The target was the UPF0122 protein FRC54_01050 from Lachnospiraceae.

Target sequence: MEEKVHDGLLFDFYGELLTDKQKKIFREYAFEDLSLSEMAGEFSMSRQGISEMIHRVSGLLRGYEEKLGLLAEYQRIEGLAKEIAESDDIGVCHRKAEEIMKQL

Starting nanobody, numbered sequentially along the chain: QVQLQESGGGLVQAGGSLRLSCAASGSILLIYRRDWDRQAPGKQRELVATIILGFLTFYADSVKGRFTISRDNAKNTVYLQMNSLKPEDTAVYYCNARGSESKNERFSYWGQGTQVTVSS

Predicted complex (target, then binder):
């Protein structure tokens, strides 16, 4: 649920670093909700092979995020922007805007 | 809600250049990725260029070295500079914006598309 959305976000940030096959398998897993059996047939692989590839790709994406932190940086900026949009306190808005500027 | 408006398409001779623009409005601070895709008649839509967080770029092999994606933050606009155009670049070009409103929501919005026609 949240994990699958998180994986989709990681794919949006780092998916272009994957091979074409890895991208296609992961996209079908994360966005298209195909079953392992459907994917196994499409790629001429066993269901276990598809599952192993999905786990490998997830590990690659998480590894990129551990080193680069781009998704985490974006999510922190998103959170600050949301607090600004919901605040009636100009002091809070100024402080949060300054914090966003430091991330840029 | 994000709204995207493409412009800059048209007819150009092979070897020529065009610059496409994609202006964004609405929840623009939530956007982390802007793409240009294209779709030629009878073909599937394909990714042409990507810009992530305004600086990390990726290009399809078929356009690498000829096309450049860039962003003007002040105008909330992404550009695709297309040089050395070939007839096979003829397609409808679409811009896309991807973002997130929360850890549980990912969104994607498309523009209407702009026609690029490259004559020999």
């Amino acid at each position: 649920m949240e994990e699958k959305v998180h994986d989709g976000l990681l794919f949006d940030f780092y998916g272009e670093l994957l091979t074409d096959k890895q991208k296609k398998i992961f996209r079908e897993y994360a966005f298209e909700d195909l079953s392992l059996s459907e994917m196994a047939g499409e790629f001429s692989m066993s269901r276990q092979g598809i599952s192993e590839m999905i786990h490998r790709v997830s590990g690659l994406l998480r590894g990129y995020e551990e080193k680069l932190g781009l998704l985490a940086e974006y999510q922190r900026i998103e959170g600050l922007a949301k607090e600004i949009a919901e605040s009636d306190d100009i002091g809070v808005c100024h402080r949060k805007a300054e914090e966003i500027m430091k991330q840029l | 809600q994000v709204q995207l408006q493409e412009s800059g398409g048209g007819l150009v001779q092979a070897g020529g250049s065009l610059r496409l623009s994609c202006a964004a409005s609405g929840s623009i601070l939530l956007i982390y990725r802007r793409d240009w895709d294209r779709q030629a008649p009878g073909k599937q839509r394909e990714l042409v260029a990507t810009i992530i967080l305004g600086f990390l770029t990726f290009y399809a092999d078929s356009v690498k070295g000829r096309f450049t994606i860039s962003r003007d933050n002040a105008k909330n606009t992404v550009y695709l500079q297309m040089n050395s155009l070939k007839p096979e670049d003829t397609a409808v070009y679409y811009c896309n914006a991807r973002g997130s409103e929360s850890k549980n929501e990912r969104f994607s919005y498309w523009g209407q598309g702009t026609q690029v026609t490259v004559s020999s």

All structures and outcomes described here were computed, and none rests on a binding measurement.

The first mutant, p.Leu30Val + p.Ser100Asn + p.Glu101Asp, performed on a par with the starting design in silico and was not kept. In CDR3, Asn100 hydrogen-bonded to the target's Tyr74 and Glu78, which serine had only grazed. However, Val30 in CDR1 lacked leucine's backbone hydrogen bond to target Tyr74, and Asp101 lacked glutamate's backbone bond to target Lys82. The binder also shifted, bringing CDR2 against the target while its Arg106 lost a salt bridge to target Asp12. Gains and losses may have cancelled.

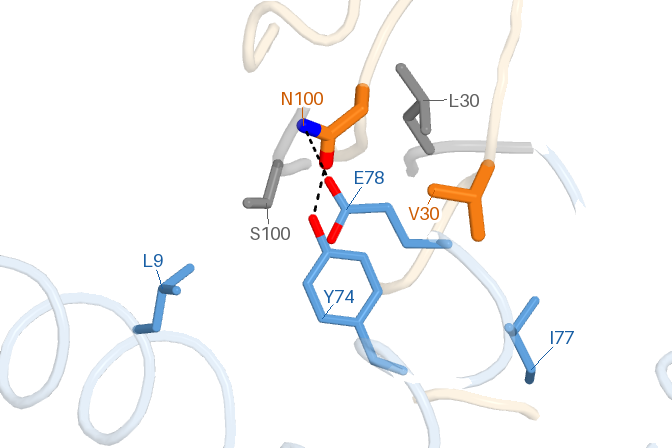
The p.Leu30Val + p.Ser100Asn changes near target Leu9, Tyr74, Ile77 and Glu78, with old side chains gray, new ones orange and target residues blue. Only one of the repeated predictions is pictured each time, with dashes for its possible hydrogen bonds; the text counts only contacts that most of the models share.

With p.Ser100Val + p.Glu101Leu + p.Ser108Asp, the nanobody underperformed the starting design in silico. No reliable binding arrangement emerged. Two polar CDR3 residues had become hydrophobic near the target's charged Glu78 and Lys82, a possible mismatch, while the binder's Ser108 had had no lasting contact to lose.

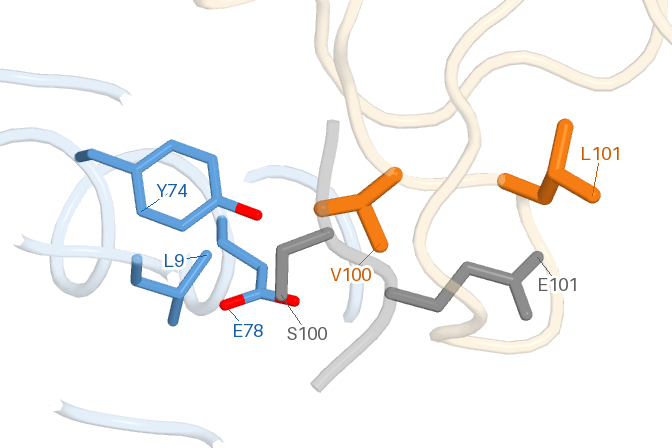
The p.Ser100Val + p.Glu101Leu changes near target Leu9, Tyr74 and Glu78.

The mutant p.Tyr32Phe + p.Ser100Lys underperformed the starting design by a wide margin in silico and could not be placed with confidence. Tyr32 in CDR1 had rested against the target's Leu9, Asp12, Phe13 and Tyr74 while hydrogen-bonding to Asp12. Phenylalanine retains the ring but not the hydroxyl. Either that loss or the long lysine in place of a small serine could have been responsible.

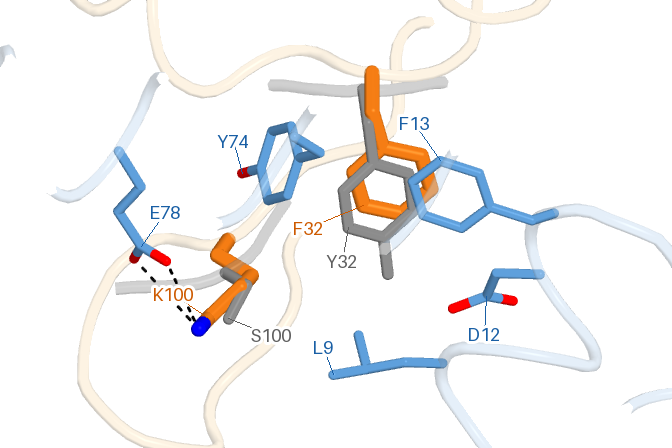
The p.Tyr32Phe + p.Ser100Lys changes near target Leu9, Asp12, Phe13, Tyr74 and Glu78.

Changing adjacent CDR1 residues, p.Ile31Arg + p.Tyr32Asp + p.Arg33Ser, also gave a mutant that greatly underperformed in silico. Its position on the target was uncertain. The binder's Ile31 had been peripheral, but Arg33 had formed a salt bridge with target Glu16 and a hydrogen bond to the backbone of target Asp12. Losing that positive charge, and replacing the neighboring ring with an acid, probably suited this acidic patch poorly.

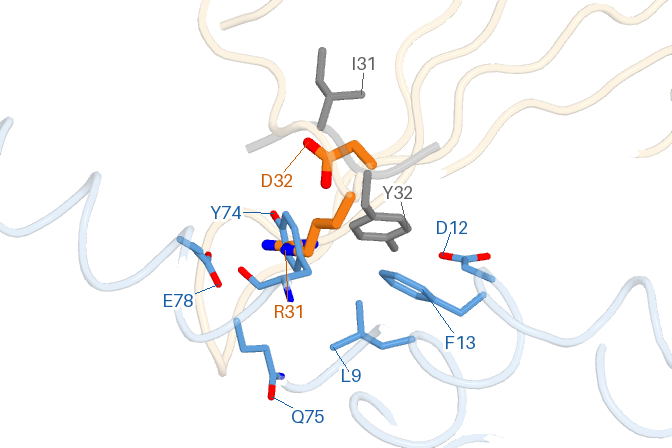
The p.Ile31Arg + p.Tyr32Asp changes, laid onto the earlier pose, near target Leu9, Asp12, Phe13, Tyr74, Gln75 and Glu78.

The pair p.Leu53Met + p.Arg98Lys outperformed the starting design in silico and became the best design so far. In CDR2, leucine had touched the target's Phe13 and Leu70, whereas methionine lay against Phe13 and Tyr74. Its flexible, sulfur-containing chain may have fitted these aromatic rings well. In CDR3, Lys98 gave up arginine's salt bridge to target Asp12, so that bridge appeared dispensable, and Lys103 picked up a contact with target Gln75. Neither change was tested alone.

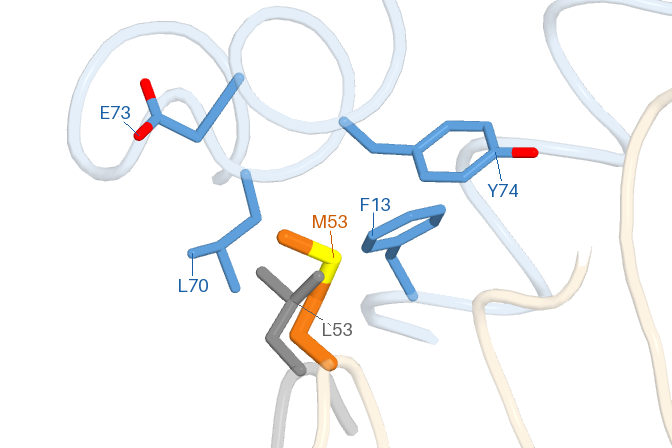
The p.Leu53Met change near target Phe13, Leu70, Glu73 and Tyr74.

Built on that design, p.Met53Leu + p.Ser100Val underperformed it heavily in silico. The restored Leu53 still reached the target's Phe13, Leu70 and Tyr74, and Val100 met target Leu9. Elsewhere, the binder's Lys103 left target Gln75, and its Arg106 no longer packed against target Asp12. These modest differences did not readily explain so large a drop.

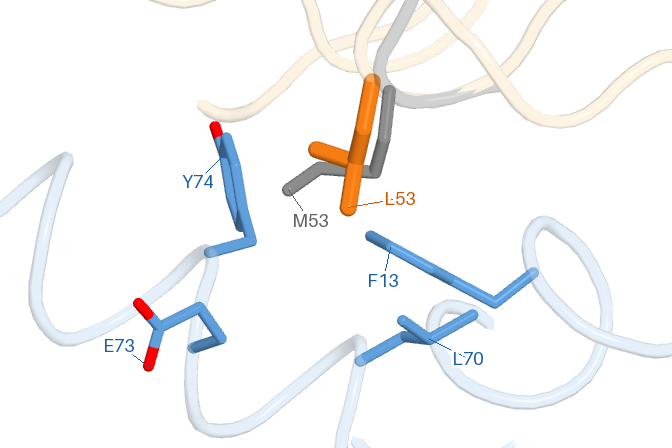
The p.Met53Leu change near target Phe13, Leu70, Glu73 and Tyr74.

Next, p.Leu29Phe + p.Phe55Val + p.Glu105Pro outperformed the best design so far in silico and replaced it. Val55 in CDR2 settled against target Leu70, which the larger phenylalanine had only brushed, and the binder's Leu56 now met target Tyr14 and Leu70. The binder's Ser100 also gained a hydrogen bond to target Glu78, though the Lys103 contact and the packing of Arg106 on target Asp12 were lost. Neither Phe29 nor Pro105 held a steady contact. The smaller valine may have let CDR2 sit closer, and proline may have stiffened CDR3, but their shares could not be separated.

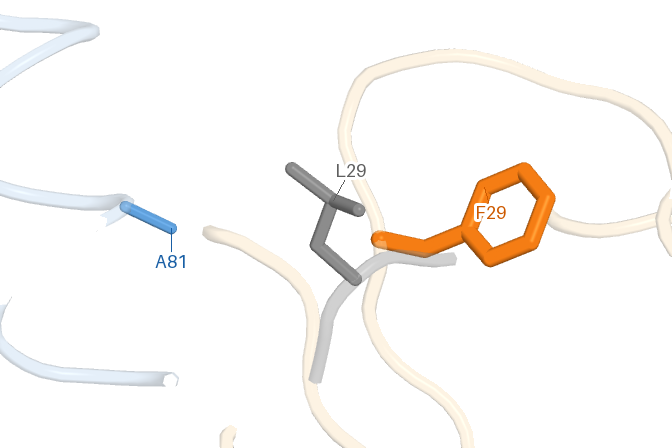
The p.Leu29Phe change near target Ala81.

In silico, p.Leu30Tyr + p.Phe58Arg underperformed this new best design. Tyr30 stayed against target Glu78 and made a backbone hydrogen bond to target Tyr74, while Arg58 in CDR2 touched the target's Glu16 and Leu17 just as phenylalanine had. The binder's Ser100 lost its hydrogen bond to Glu78, however, and Lys98 slipped away from target Asp12. The bulkier residue at position 30 may have disturbed the nearby CDR3.

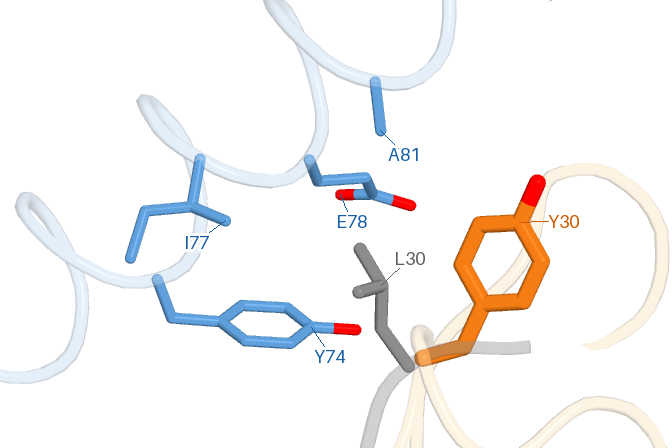
The p.Leu30Tyr change near target Tyr74, Ile77, Glu78 and Ala81.

The combination p.Tyr32Lys + p.Val55Leu + p.Ser100Thr markedly underperformed the best design so far in silico, yielding no dependable model of the complex. Lysine could in principle pair with target Asp12, but it offers no flat ring to the target's Leu9, Phe13 and Tyr74. The other changes added bulk where the binder's Val55 had met target Leu70 and its Ser100 had bonded to target Tyr74 and Glu78.

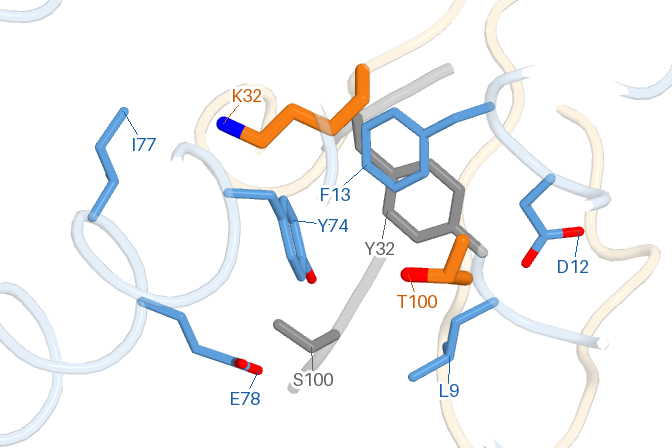
The p.Tyr32Lys + p.Ser100Thr changes near target Leu9, Asp12, Phe13, Tyr74, Ile77 and Glu78.

The mutant p.Phe29Leu + p.Phe107Tyr matched the best design so far in silico, near enough that nothing was carried forward. Neither binder position engaged the target consistently, before or after. This suggested that Phe29 had contributed little to the earlier gain.

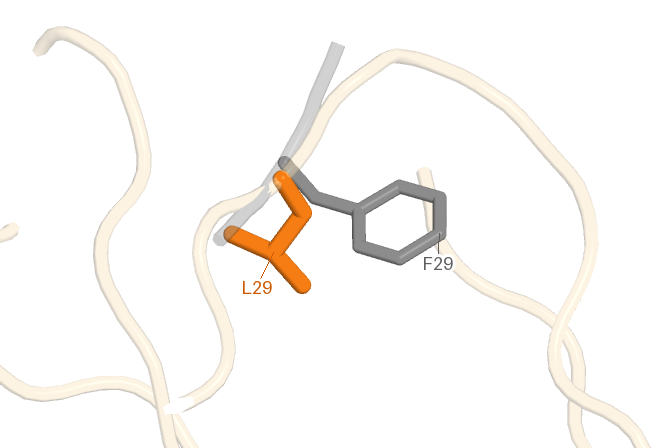
The p.Phe29Leu change, with no target residue close enough to be drawn.

The mutant p.Tyr32Asn + p.Arg106Tyr fell far behind, underperforming in silico without a credible binding arrangement. Arg106 in CDR3 had lain along the target's Gly8, Leu9 and Phe31, bonding to the Gly8 backbone and forming a salt bridge with Asp12. Tyrosine cannot supply that charge, and asparagine is too small to replace the ring at position 32. The binder had probably lost much of its hold around target Asp12.

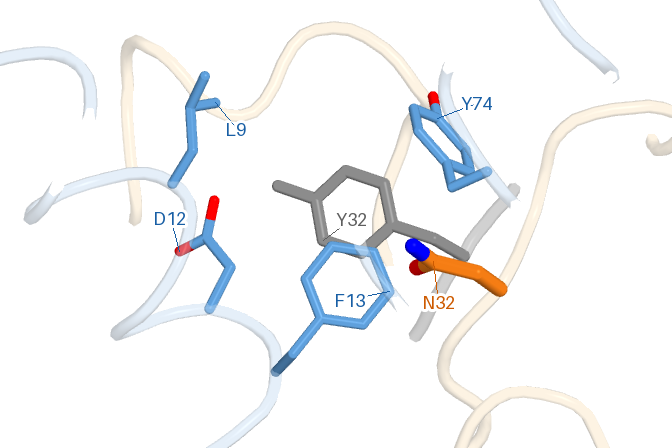
The p.Tyr32Asn change near target Leu9, Asp12, Phe13 and Tyr74.

Combining p.Phe58Arg + p.Lys103Pro produced a mutant that outperformed the best design so far in silico, and both changes were carried forward. Arg58 retained the contacts with target Glu16 and Leu17, and the binder's Leu56 also reached Leu17, while Lys98 loosened from target Asp12. Arginine's charge may complement Glu16, although no salt bridge appeared. Position 103 stayed clear of the target, so any benefit of proline presumably came through loop shape. The same Arg58 had underperformed alongside Tyr30, so the accompanying change evidently mattered.

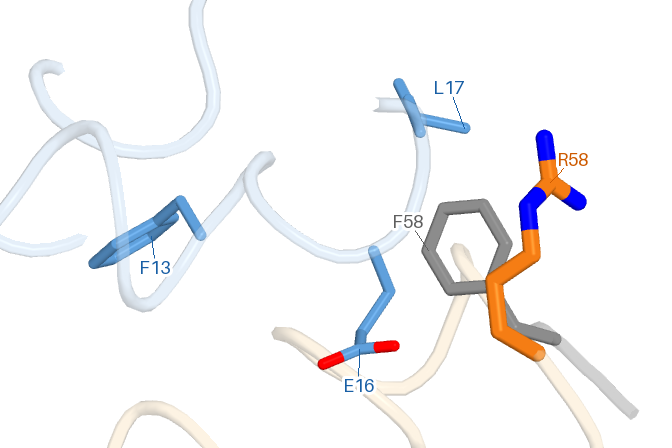
The p.Phe58Arg change near target Phe13, Glu16 and Leu17.

Against this design, p.Leu30Ile + p.Gly99Asn underperformed severely in silico. Ile30 made backbone hydrogen bonds to the target's Tyr74 and Glu78 and touched Ile77, and the binder's Lys98 gained a salt bridge to target Asp12. Yet the binder's Phe29 and Pro105 lost contacts they had by then acquired with target Ala81 and Val5, and Arg106 lost its bond to the target's Gly8 backbone. Asn99, like glycine, hardly met the target, but may have prevented a backbone conformation that glycine allowed.

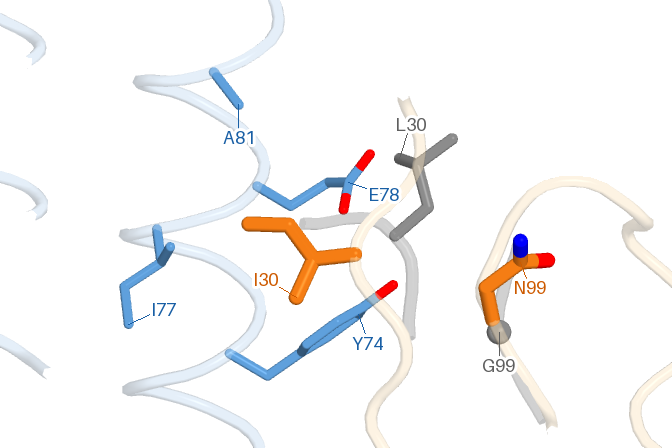
The p.Leu30Ile + p.Gly99Asn changes near target Tyr74, Ile77, Glu78 and Ala81.

The set p.Leu30Arg + p.Ile31Val + p.Lys98Arg likewise underperformed by a large margin in silico, and its placement was unresolved. The binder's Ile31 and Lys98 had made only glancing contacts, and Arg98 had been compatible with the starting complex. Suspicion therefore fell mainly on Arg30, which replaced a leucine seated against target Tyr74 and Glu78 with a long, charged chain.

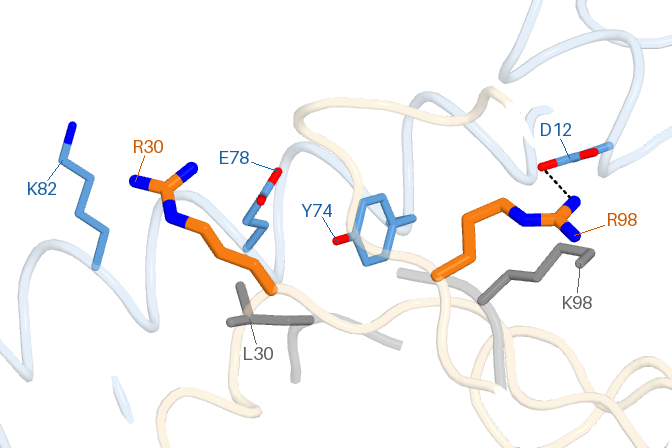
The p.Leu30Arg + p.Lys98Arg changes near target Asp12, Tyr74, Glu78 and Lys82.

With p.Ile52Gly + p.Ser100Asn, the nanobody strongly underperformed the best design so far in silico and found no convincing position. Glycine removed the CDR2 side chain that had covered target Phe13, and may also have loosened the loop. This seemed the likelier cause, since Asn100 had been tolerated in the first mutant, albeit in a shifted arrangement.

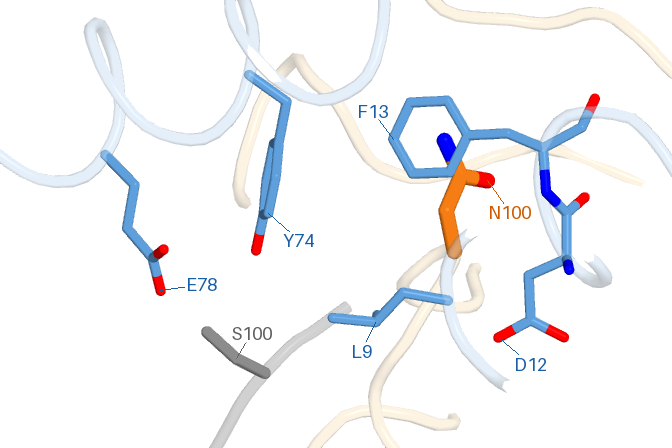
The p.Ser100Asn change, laid onto the earlier pose, near target Leu9, Asp12, Phe13, Tyr74 and Glu78.

The aromatic exchanges p.Phe29Trp + p.Tyr32Phe underperformed the best design so far in silico. Trp29 still touched target Ala81, and Phe32 preserved the packing against the target's Leu9, Asp12, Phe13 and Tyr74. Missing were the tyrosine's hydrogen bond to Asp12 and the bond from the binder's Ser100 to Tyr74. The ring alone thus appeared able to hold the arrangement, with the hydroxyl probably adding to its predicted strength.

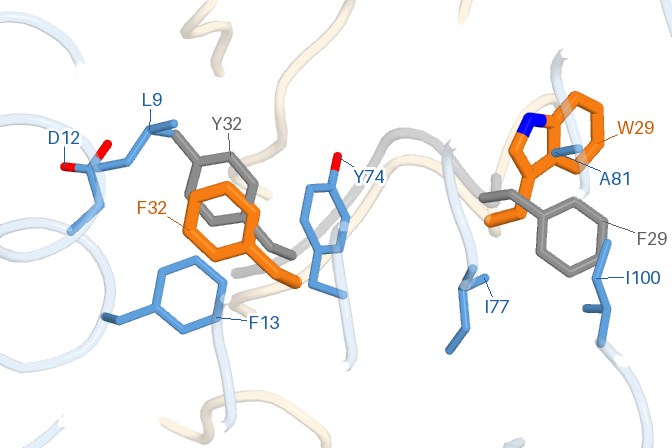
The p.Phe29Trp + p.Tyr32Phe changes near target Leu9, Asp12, Phe13, Tyr74, Ile77, Ala81 and Ile100.

The mutant p.Leu30Met + p.Tyr32Phe + p.Arg106Asn underperformed the best design so far drastically in silico. Met30 kept the backbone bond to target Tyr74 but left Glu78. Phe32 lost target Leu9 and the hydrogen bond to Asp12, and the short Asn106 scarcely reached either residue, forfeiting arginine's salt bridge. The binder's Ser100 also lost its hydrogen bonds, and Pro105 left target Val5. Removing both polar links to Asp12 together plausibly contributed to the size of the drop.

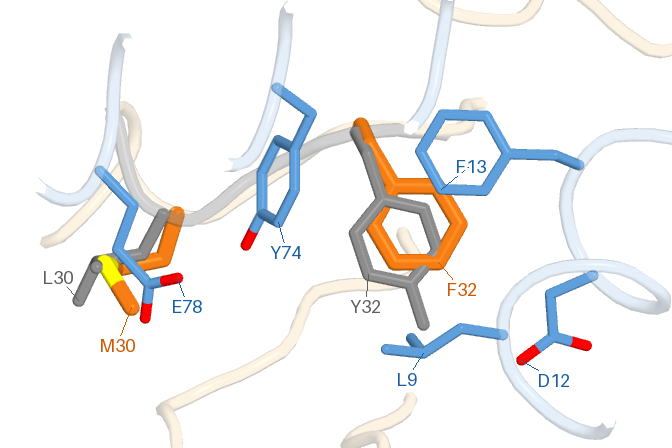
The p.Leu30Met + p.Tyr32Phe changes near target Leu9, Asp12, Phe13, Tyr74 and Glu78.

In silico, p.Tyr32Arg + p.Ser100Thr underperformed the best design so far by a wide margin, with no trustworthy complex. Like lysine, arginine offered target Asp12 a positive charge but presumably could not reproduce the ring's fit against target Leu9, Phe13 and Tyr74. Threonine retained a hydroxyl, though its extra methyl may have hindered the bonds that serine had made to target Tyr74 and Glu78.

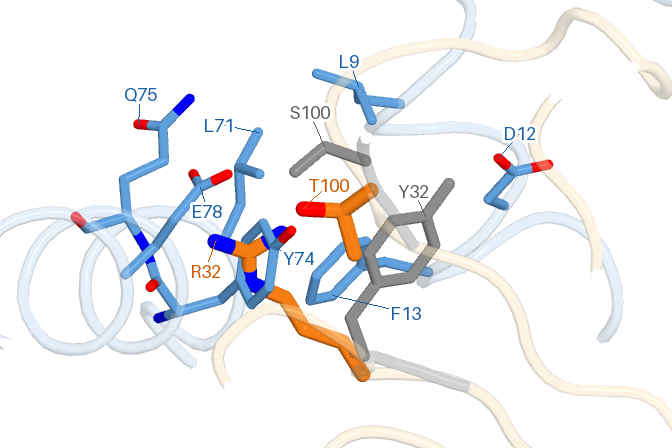
The p.Tyr32Arg + p.Ser100Thr changes, laid onto the earlier pose, near target Leu9, Asp12, Phe13, Leu71, Tyr74, Gln75 and Glu78.

The best design overall carried p.Leu29Phe + p.Leu53Met + p.Phe55Val + p.Phe58Arg + p.Arg98Lys + p.Lys103Pro + p.Glu105Pro. It far outperformed the starting nanobody in silico, although its interface was predicted with only moderate confidence.

Final sequence: QVQLQESGGGLVQAGGSLRLSCAASGSIFLIYRRDWDRQAPGKQRELVATIIMGVLTRYADSVKGRFTISRDNAKNTVYLQMNSLKPEDTAVYYCNAKGSESPNPRFSYWGQGTQVTVSS

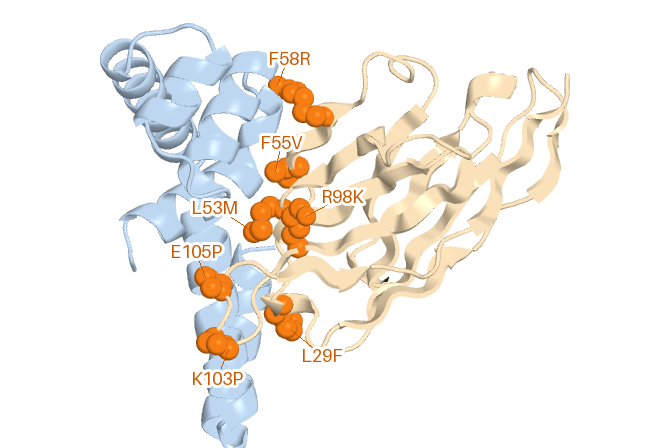
The whole final complex, with the target pale blue, the binder pale orange and side chains that differ from the start shown as orange spheres.

On this helical surface, the predictions favored a binder that covered the target's hydrophobic residues while supplying polar partners to the acids around them. Tyrosine at binder position 32 did both, laying its ring against target Leu9, Phe13 and Tyr74 and bonding to Asp12. Arginines at binder positions 33 and 106 paired with target Glu16 and Asp12, respectively. In CDR2, the favored hydrophobic set of Ile52, Met53, Val55 and Leu56 spanned the target's Phe13, Tyr14, Leu17, Leu70 and Tyr74, with the binder's Arg58 beside target Glu16. Against target Tyr74 and Glu78, the preferred binder residues were leucine at 30 and a small hydrogen-bonding serine at 100. Prolines at 103 and 105 accompanied gains, possibly by shaping CDR3.

The predictions argued against replacing the binder's Tyr32, Arg33, Arg106 or Gly99, stripping the side chain from position 52, putting a bulky or charged residue at 30, or placing valine, threonine or lysine at 100. Because every mutant combined several changes, each of these preferences remained an inference.